The target is a MutT/nudix family protein from the Terrabacteria group: MEYIKWLRGKVGQDYVILNFAGAIIQDKLGRLLLQKRGDNHQWGFPGGCIEIGESAEETVIREVKEETGFDININGMIGVYSKYFHEYPNGDKAQTICVFFDCSLIGGEMKIDQSETLELEFFDIEQIPPLFHQQHCDALEDFLNNKRGVYR

The starting binder is a 65-residue minibinder: SIIDILEELAQIIRILLKRLRRALRRAVENGGDEEIIEAIRQIRRKLARILRKVMRAMAEAQNAS

The two are predicted to dock like this:
């Protein structure tokens, strides 16, 4: 059962706290995988909501496979990013808590889910486009500074 | 002007990033030492971070009028 859909059925569009897991995925050349979001046409890291019964690790592996078709290995946790707010186009509002993982690409074939993702692209580290939300920007900054285990 | 200096710094950093990207590609293609490959990746990440800071500083200086 999709947790966000179930929760919104109970509370409507009020602010809720949602827990996410996200992945900074690099290939052998250190390029980062980004997805262009269907809801706002802006770039961000792959990831999604933690479902009841899942760990953050399980979530990020599942969401990356579903959203991108790729298989990943987790190299470590970049950090937890917990005081960020988002108002979605449909009127939904959330405080988002995201665990970001440092990941390596290990397999799979690129597969774009047109319903949520418009484009997938590997970007050279010096050419990362603007990201859709400060939460992702802050995780990128910590990743670029080679930090691990941060708490934000 | 400070904006001119920041633009020059950004260009220097971009040149270094390009050279390191080429070196990284060659090292990966030739089956190079993984410690060296990782070191190049880490150096490129730090340079990219500095470039982003330089670009932010330029934008802030331009908007301070």
């Amino acid at each position: 059962m999709e947790y966000i859909k179930w929760l919104r059925g109970k509370v409507g569009q009020d602010y809720v706290i949602l827990n996410f897991a996200g992945a900074i995925i690099q290939d052998k050349l250190g390029r980062l995988l980004l997805q262009k979001r269907g809801d706002n046409h802006q770039w961000g890291f792959p990831g999604g909501c933690i479902e009841i019964g899942e760990s953050a690790e399980e979530t990020v592996i599942r969401e990356v496979k579903e959203e991108t078709g790729f298989d990943i290995n987790i190299n470590g946790m970049i950090g937890v990013y917990s005081k960020y707010f988002h108002e979605y186009p449909n009127g939904d509002k959330a405080q988002t808590i995201c665990v970001f993982f440092d990941c390596s690409l290990i397999g799979g074939e690129m597969k774009i889910d047109q319903s949520e993702t418009l484009e997938l692209e590997f970007f050279d580290i010096e050419q990362i486009p603007p990201l859709f939300h400060q939460q992702h920007c802050d995780a990128l900054e910590d990743f670029l500074n080679n930090k691990r285990g941060v708490y934000r | 002007s400070i904006i001119d200096i920041l633009e020059e710094l950004a260009q220097i950093i971009r040149i270094l990033l390009k050279r390191l990207r080429r070196a990284l590609r060659r090292a990966v293609e030739n089956g190079g030492d993984e410690e060296i490959i990782e070191a190049i990746r880490q150096i490129r990440r730090k340079l990219a971070r500095i470039l982003r800071k330089v670009m932010r500083a330029m934008a802030e200086a331009q908007n301070a009028s």

The site combines two stretches of the target. One runs through strand and loop from Gln26 to Leu32. The other includes an acidic loop (Asp124, Ile125, Glu126) and a helix (Leu140 to Asn145) followed by Asn146. The binder meets them with two helices, the first contributing Leu17, Arg21, Leu24 and Val28, and the second a face running from Arg41 to Arg49. All structures and binding outcomes here are computed, and none comes from an experiment. Every mutation is in the binder, and each mutant is built on and compared with the best design so far.

The first mutant has phenylalanine in place of Arg21, methionine in place of Gln42 and lysine in place of Arg52. Arg21 forms salt bridges with target Asp124 and Glu126, Gln42 rests on target Asn146, and Arg52 grazes the target helix. The combination is worth a look, because it greatly impairs predicted binding. No reliable complex emerges. Losing a positive charge beside the acidic loop is a plausible cause, though not an isolated one.

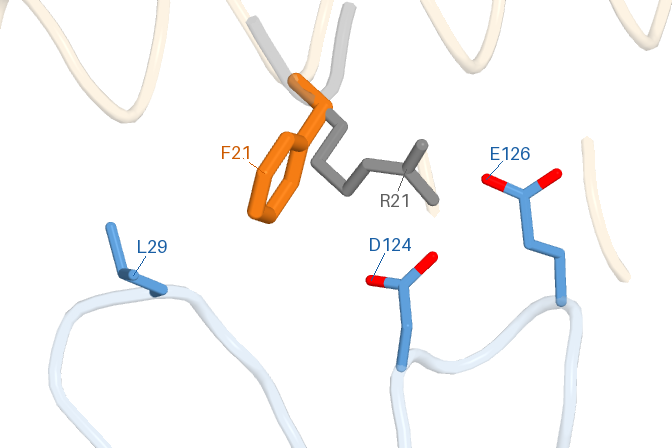
Phenylalanine in place of Arg21 near target Leu29, Asp124 and Glu126, with the old side chain gray, the new one orange and target residues blue. Dashes in these pictures mark polar contacts in a single prediction; the description keeps to bonds found in a majority of the models.

Methionine in place of Arg52 alone changes a residue that brushes target Ile128, Leu140, Glu141 and Leu144. For this mutation, predicted binding is lower. Methionine only skims Leu144, and binder Lys46 loses its hydrogen bonds to target Asn145. In this design, the charge near Glu141 may help position the helix.

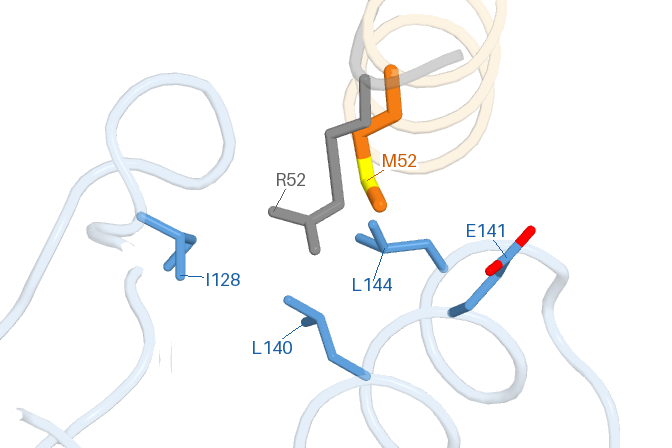
Methionine in place of Arg52, with target Ile128, Leu140, Glu141 and Leu144.

Glutamine in place of Met55 alters a second-helix position with no lasting target contact. On this prediction, binding would be essentially no different. Glutamine also stays clear of the target, which probably explains the tolerance.

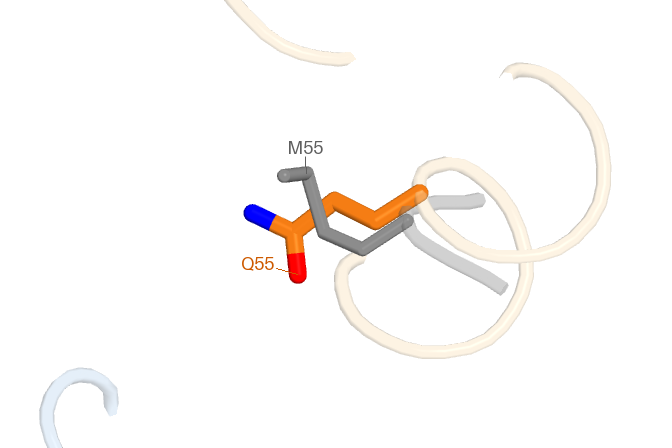
Glutamine in place of Met55, with no target residue close enough to draw.

The next mutant has lysine in place of Leu17, valine in place of Arg25 and lysine in place of Arg56. Leu17 lies against target Glu126, while Arg25 and Arg56 graze target Leu29 and Glu141, respectively. The set merits a look, because it sharply impairs predicted binding. The binder finds no dependable placement, so contacts cannot identify the cause.

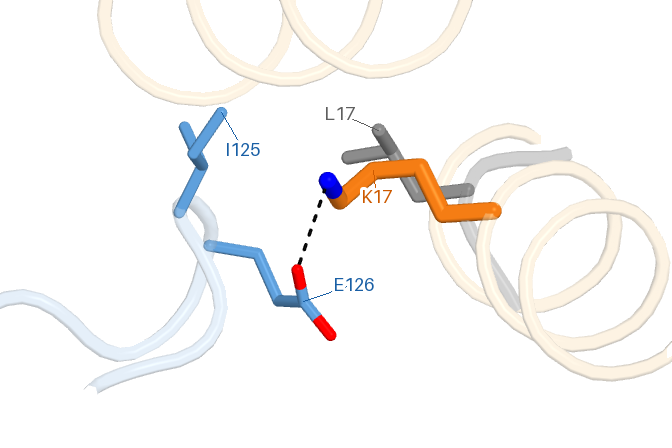
Lysine in place of Leu17, with target Ile125 and Glu126.

Glutamate in place of Arg25 and glycine in place of Ala48, which sits on target Ile125, accompany methionine in place of Arg52. For this mutant, computed binding is much lower. Glu25 and Met52 settle against target Leu29 and Leu140, but Gly48 scarcely reaches Ile125, and binder Arg44 and Arg45 lose their packing there. Removing positive charge while loosening the central packing may be too much together.

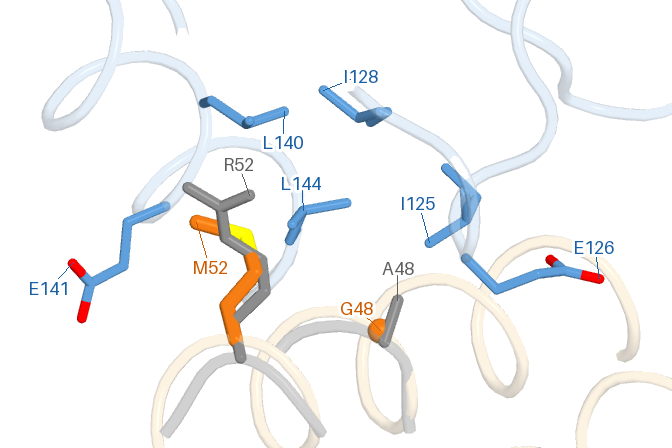
Methionine in place of Arg52 and glycine in place of Ala48, with target Ile125, Glu141 and Leu144.

Another mutant has asparagine in place of Leu17 and leucine in place of both Arg44 and Arg45. Arg44 contacts target Ile125 and pairs with Glu126. Arg45 lies across target Ile125, Phe143 and Leu144 and hydrogen-bonds to Gln26 and Asn146. On this prediction, binding would be far weaker. Asn17 still meets Glu126, but Leu44 disengages and Leu45 retains only Leu144. The leucines probably lack the reach and polar tips these positions use.

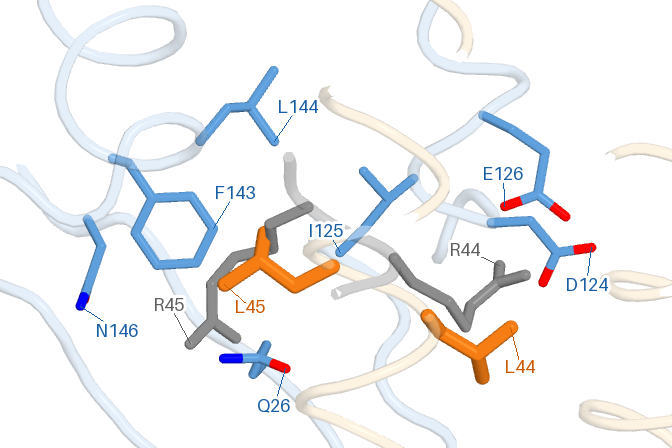
Leucine in place of Arg45 and Arg44, with target Gln26, Ile125, Glu126, Phe143 and Leu144.

Asparagine in place of Arg41 comes with lysine in place of Arg44 and isoleucine in place of Leu51. Arg41 hydrogen-bonds to the backbone of target Lys28 and rests on Gly30, whereas Leu51 has no regular contact. The trio is worth a look, because it severely impairs modelled binding. No credible complex forms. Asparagine may be too short to reach the target loop, although the other mutations could contribute.

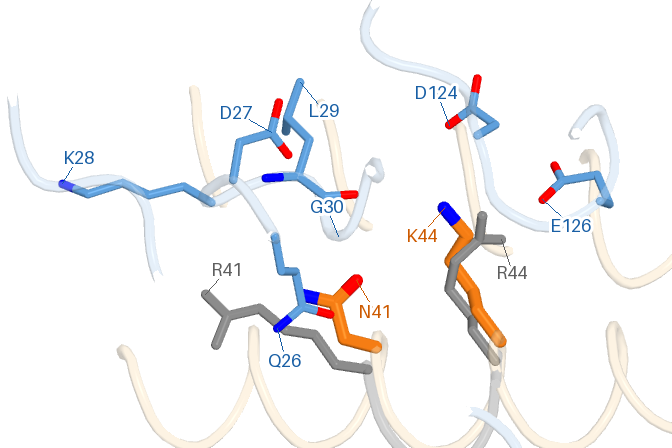
Asparagine in place of Arg41 and lysine in place of Arg44, with target Lys28, Gly30 and Glu126.

Valine in place of Arg45 changes only the residue spanning target Gln26, Ile125, Phe143, Leu144 and Asn146. For this mutation, predicted binding is much lower. Valine keeps just Ile125, and neighboring binder residues lose contacts too. A short, branched side chain apparently cannot bridge the two stretches of the site.

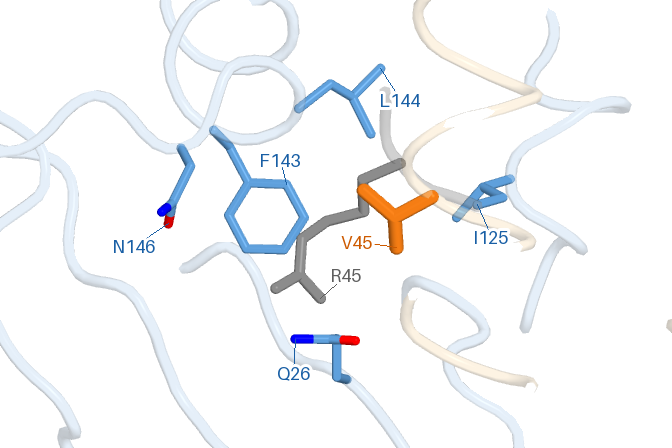
Valine in place of Arg45, with target Gln26, Ile125, Phe143, Leu144 and Asn146.

Leucine in place of Lys46 replaces a residue that hydrogen-bonds to target Asn145, including its backbone. On this prediction, binding would be about the same. Leucine leans on Asn145 instead, suggesting that those bonds add little net benefit.

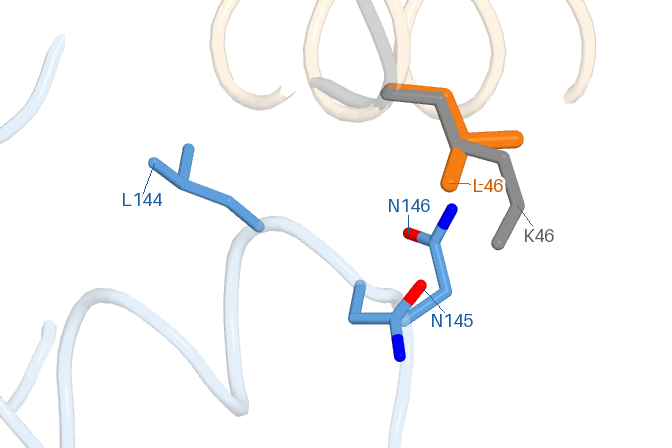
Leucine in place of Lys46, with target Leu144, Asn145 and Asn146.

Alanine in place of Arg49 removes a side chain that lies along target Glu141, Leu144 and Asn145 and forms a salt bridge with Glu141. It deserves a look, because it improves predicted binding, and this mutant becomes the best design so far. Ala49 touches only Leu144. Binder Arg52 now pairs with Glu141, and Lys46 trades its hydrogen bonding to Asn145 for a backbone bond with Leu144. The small side chain may let the helices sit together more comfortably.

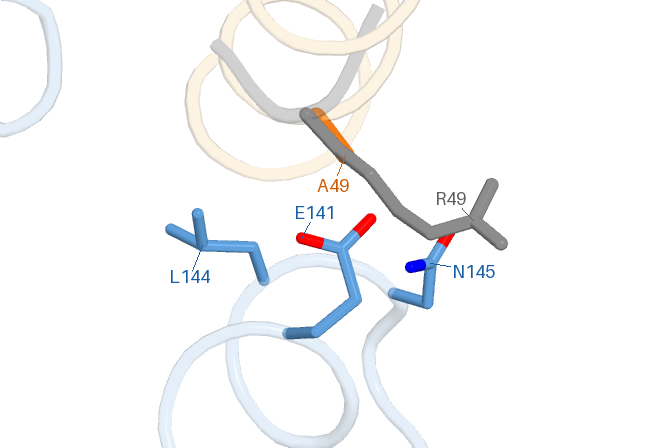
Alanine in place of Arg49, with target Glu141, Leu144 and Asn145.

With Ala49 carried forward, the next mutant has glutamine in place of Lys46, leucine in place of Ala48 and glutamate in place of Arg52. The old residues meet target Leu144 to Asn146, Ile125 and Glu141, respectively. For this combination, predicted binding is far lower, and no trustworthy complex is found. Glu52 could repel Glu141, and Leu48 could crowd Ile125, but neither is tested alone.

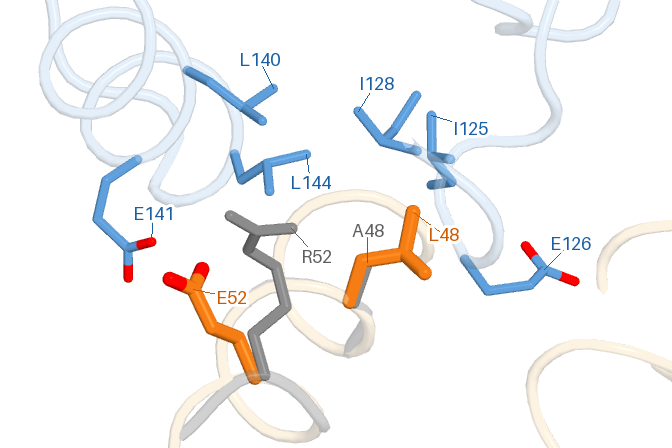
Glutamate in place of Arg52 and leucine in place of Ala48, laid onto the earlier design's pose, with target Ile125 and Glu141.

Arginine in place of Lys53 changes a residue with no persistent target contact. On this prediction, binding would be much the same. Arginine likewise makes none, and it preserves the charge.

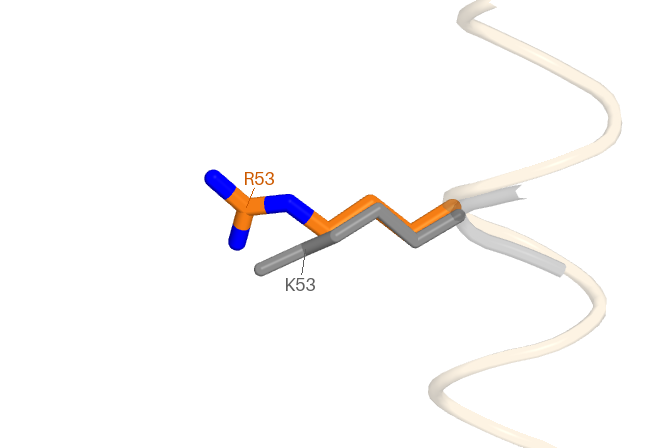
Arginine in place of Lys53, with no target residue near enough to draw.

Glycine in place of Ala48, now alone, removes the methyl group resting on target Ile125. It is worth a look, because it hardly moves predicted binding. Glycine only brushes Ile125 and Leu144, and binder Arg44 and Arg45 again lose their packing on Ile125. That packing seems dispensable in this design.

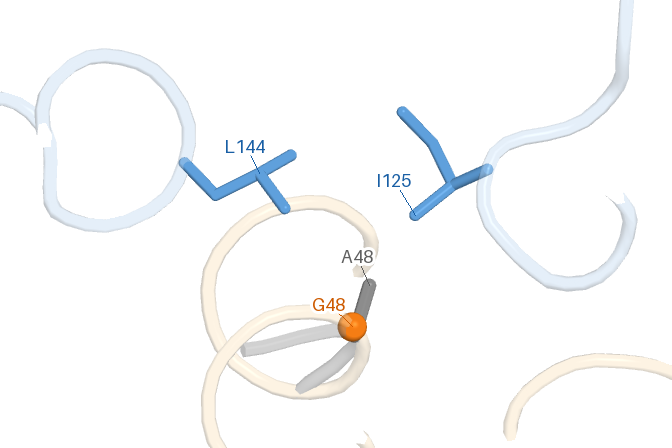
Glycine in place of Ala48, with target Ile125 and Leu144.

Serine in place of Lys46 shortens the residue lying against target Asn145 and Asn146. For this mutation, computed binding is steady. Serine hydrogen-bonds to Asn146, while binder Gln42 loses its hold there. As with leucine, one contact appears to substitute for another.

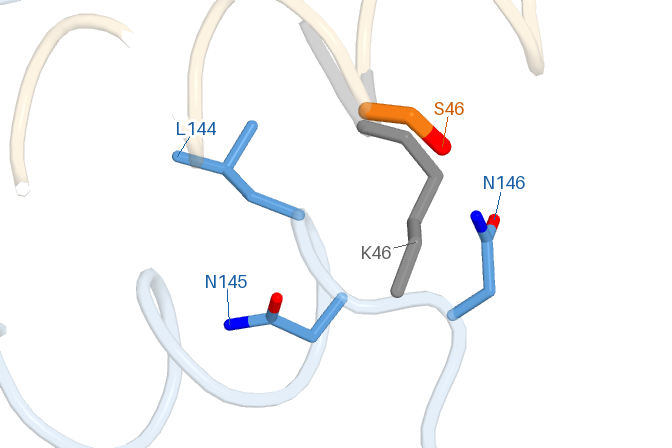
Serine in place of Lys46, with target Leu144, Asn145 and Asn146.

Isoleucine in place of Leu17, arginine in place of Gln42 and leucine in place of Arg45 change residues touching target Glu126, Asn146 and the center of the site, respectively. On this prediction, binding would be much weaker. Ile17 and Arg42 keep the same partners. Leu45 covers Ile125, Phe143 and Leu144 but cannot hydrogen-bond to Gln26 or Asn146. Together with the valine result, this suggests that nonpolar packing alone is insufficient at position 45.

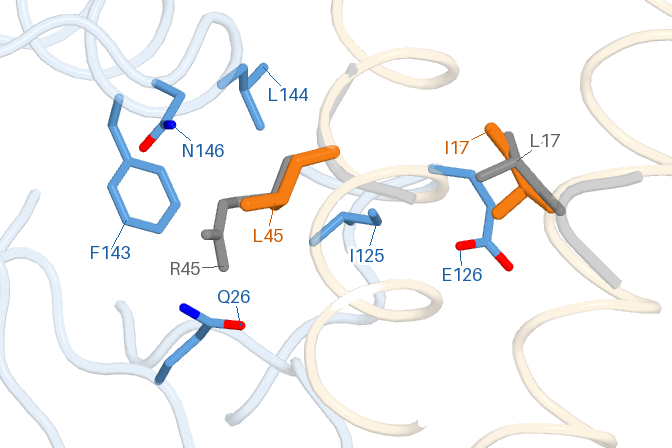
Leucine in place of Arg45 and isoleucine in place of Leu17, with target Gln26, Ile125, Glu126, Phe143 and Leu144.

The next mutant has lysine in place of Arg41, tyrosine in place of Arg45 and arginine in place of Ala59. Arg41 holds target Lys28 and Gly30, Arg45 spans the site, and Ala59 is away from the interface. The set is worth a look, because it improves predicted binding, making this the best design so far. Tyr45 lies on target Gly30, Ile125, Phe143 and Leu144 and hydrogen-bonds to the Gly30 backbone. Lys41 keeps Gly30 and bonds to Gln26, while Arg59 makes no stable contact. A broad ring with a polar tip plausibly suits this surface, but the credit belongs to the set.

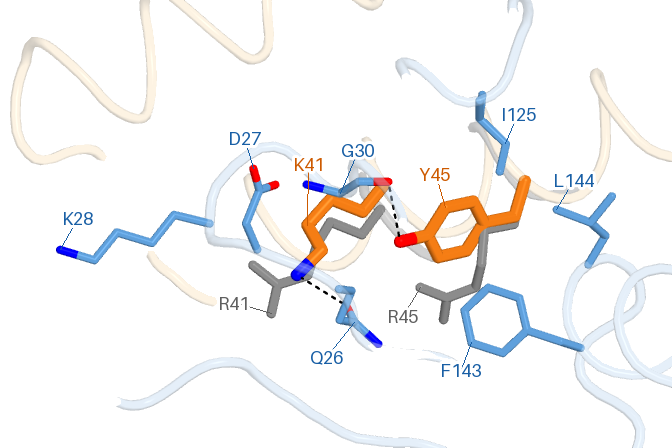
Tyrosine in place of Arg45 and lysine in place of Arg41, with target Gln26, Gly30, Ile125, Phe143 and Leu144.

On that design, asparagine in place of Arg21 joins tyrosine in place of Ile37 and asparagine in place of Arg56. Arg21 pairs with target Glu126, Ile37 grazes target Lys28, and Arg56 now pairs with target Glu141. For this mutant, predicted binding is far lower. Tyr37 gains packing and a backbone hydrogen bond at Lys28, and binder Lys53 takes up Glu141, but both asparagines lose touch with the target. The gains probably cannot offset the lost arginine salt bridges.

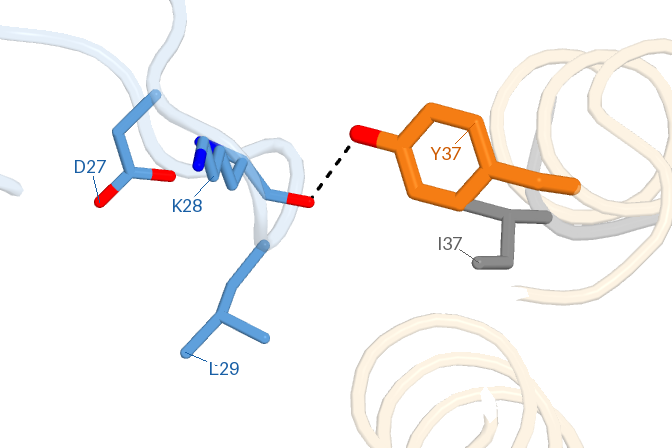
Tyrosine in place of Ile37, with target Asp27, Lys28 and Leu29.

Methionine in place of Arg52 returns with arginine in place of both Lys53 and Ala57. Here Arg52 only skims the target helix, and the other two have no regular contact. On this prediction, binding would be about the same. Met52 rests on target Glu141, Arg53 brushes it, Arg57 stays clear, and binder Tyr45 gains a hydrogen bond to target Gln26. Nearby arginines may compensate for the charge lost at position 52.

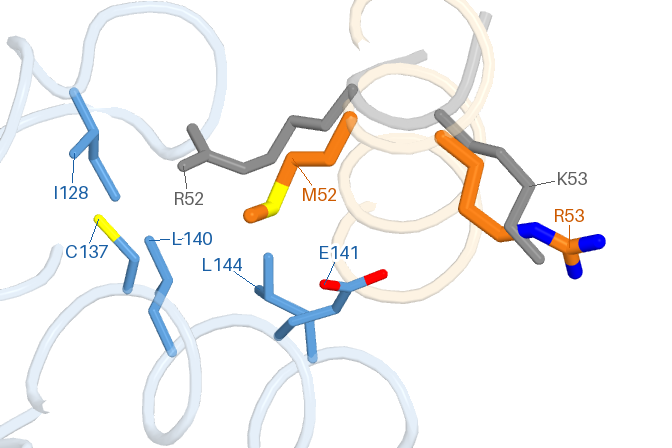
Methionine in place of Arg52 and arginine in place of Lys53, with target Leu140, Glu141 and Leu144.

The best design overall carries Lys41, Tyr45, Ala49 and Arg59. It has a confidently modelled interface and is predicted to bind better than the starting binder: SIIDILEELAQIIRILLKRLRRALRRAVENGGDEEIIEAIKQIRYKLAAILRKVMRAMREAQNAS

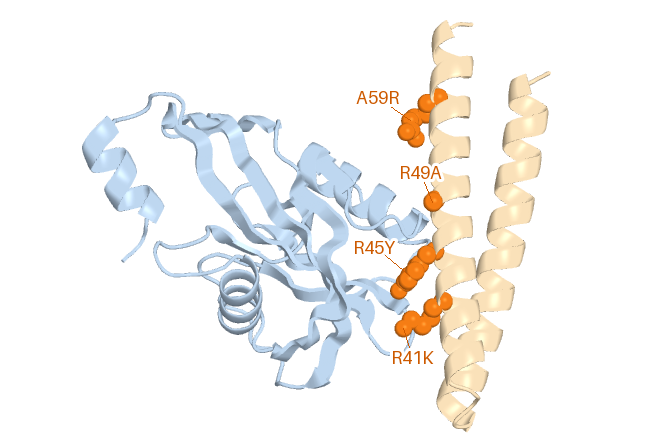
The final complex, with the target pale blue, the binder pale orange and side chains that differ from the start as orange spheres.

The predictions favor a large side chain with a polar tip at binder position 45, such as tyrosine or arginine, covering target Ile125, Phe143 and Leu144 while hydrogen-bonding nearby. They favor alanine over arginine at 49, against target Leu144, and small residues at 48. Evidence from combined mutations supports a long basic residue at 41, facing target Gln26 and Gly30, arginines at 21 and 44 for target Glu126, and positive charge near target Glu141, supplied here by Arg56. Binder Leu24 and Val28 provide nonpolar contact with target Leu29 but are never varied, while positions 46, 53 and 55 tolerate the single mutations tried. The predictions disfavor valine or leucine at 45, and combinations that strip positive charge from beside the target's acidic residues or put bulk at 48 and an acid at 52.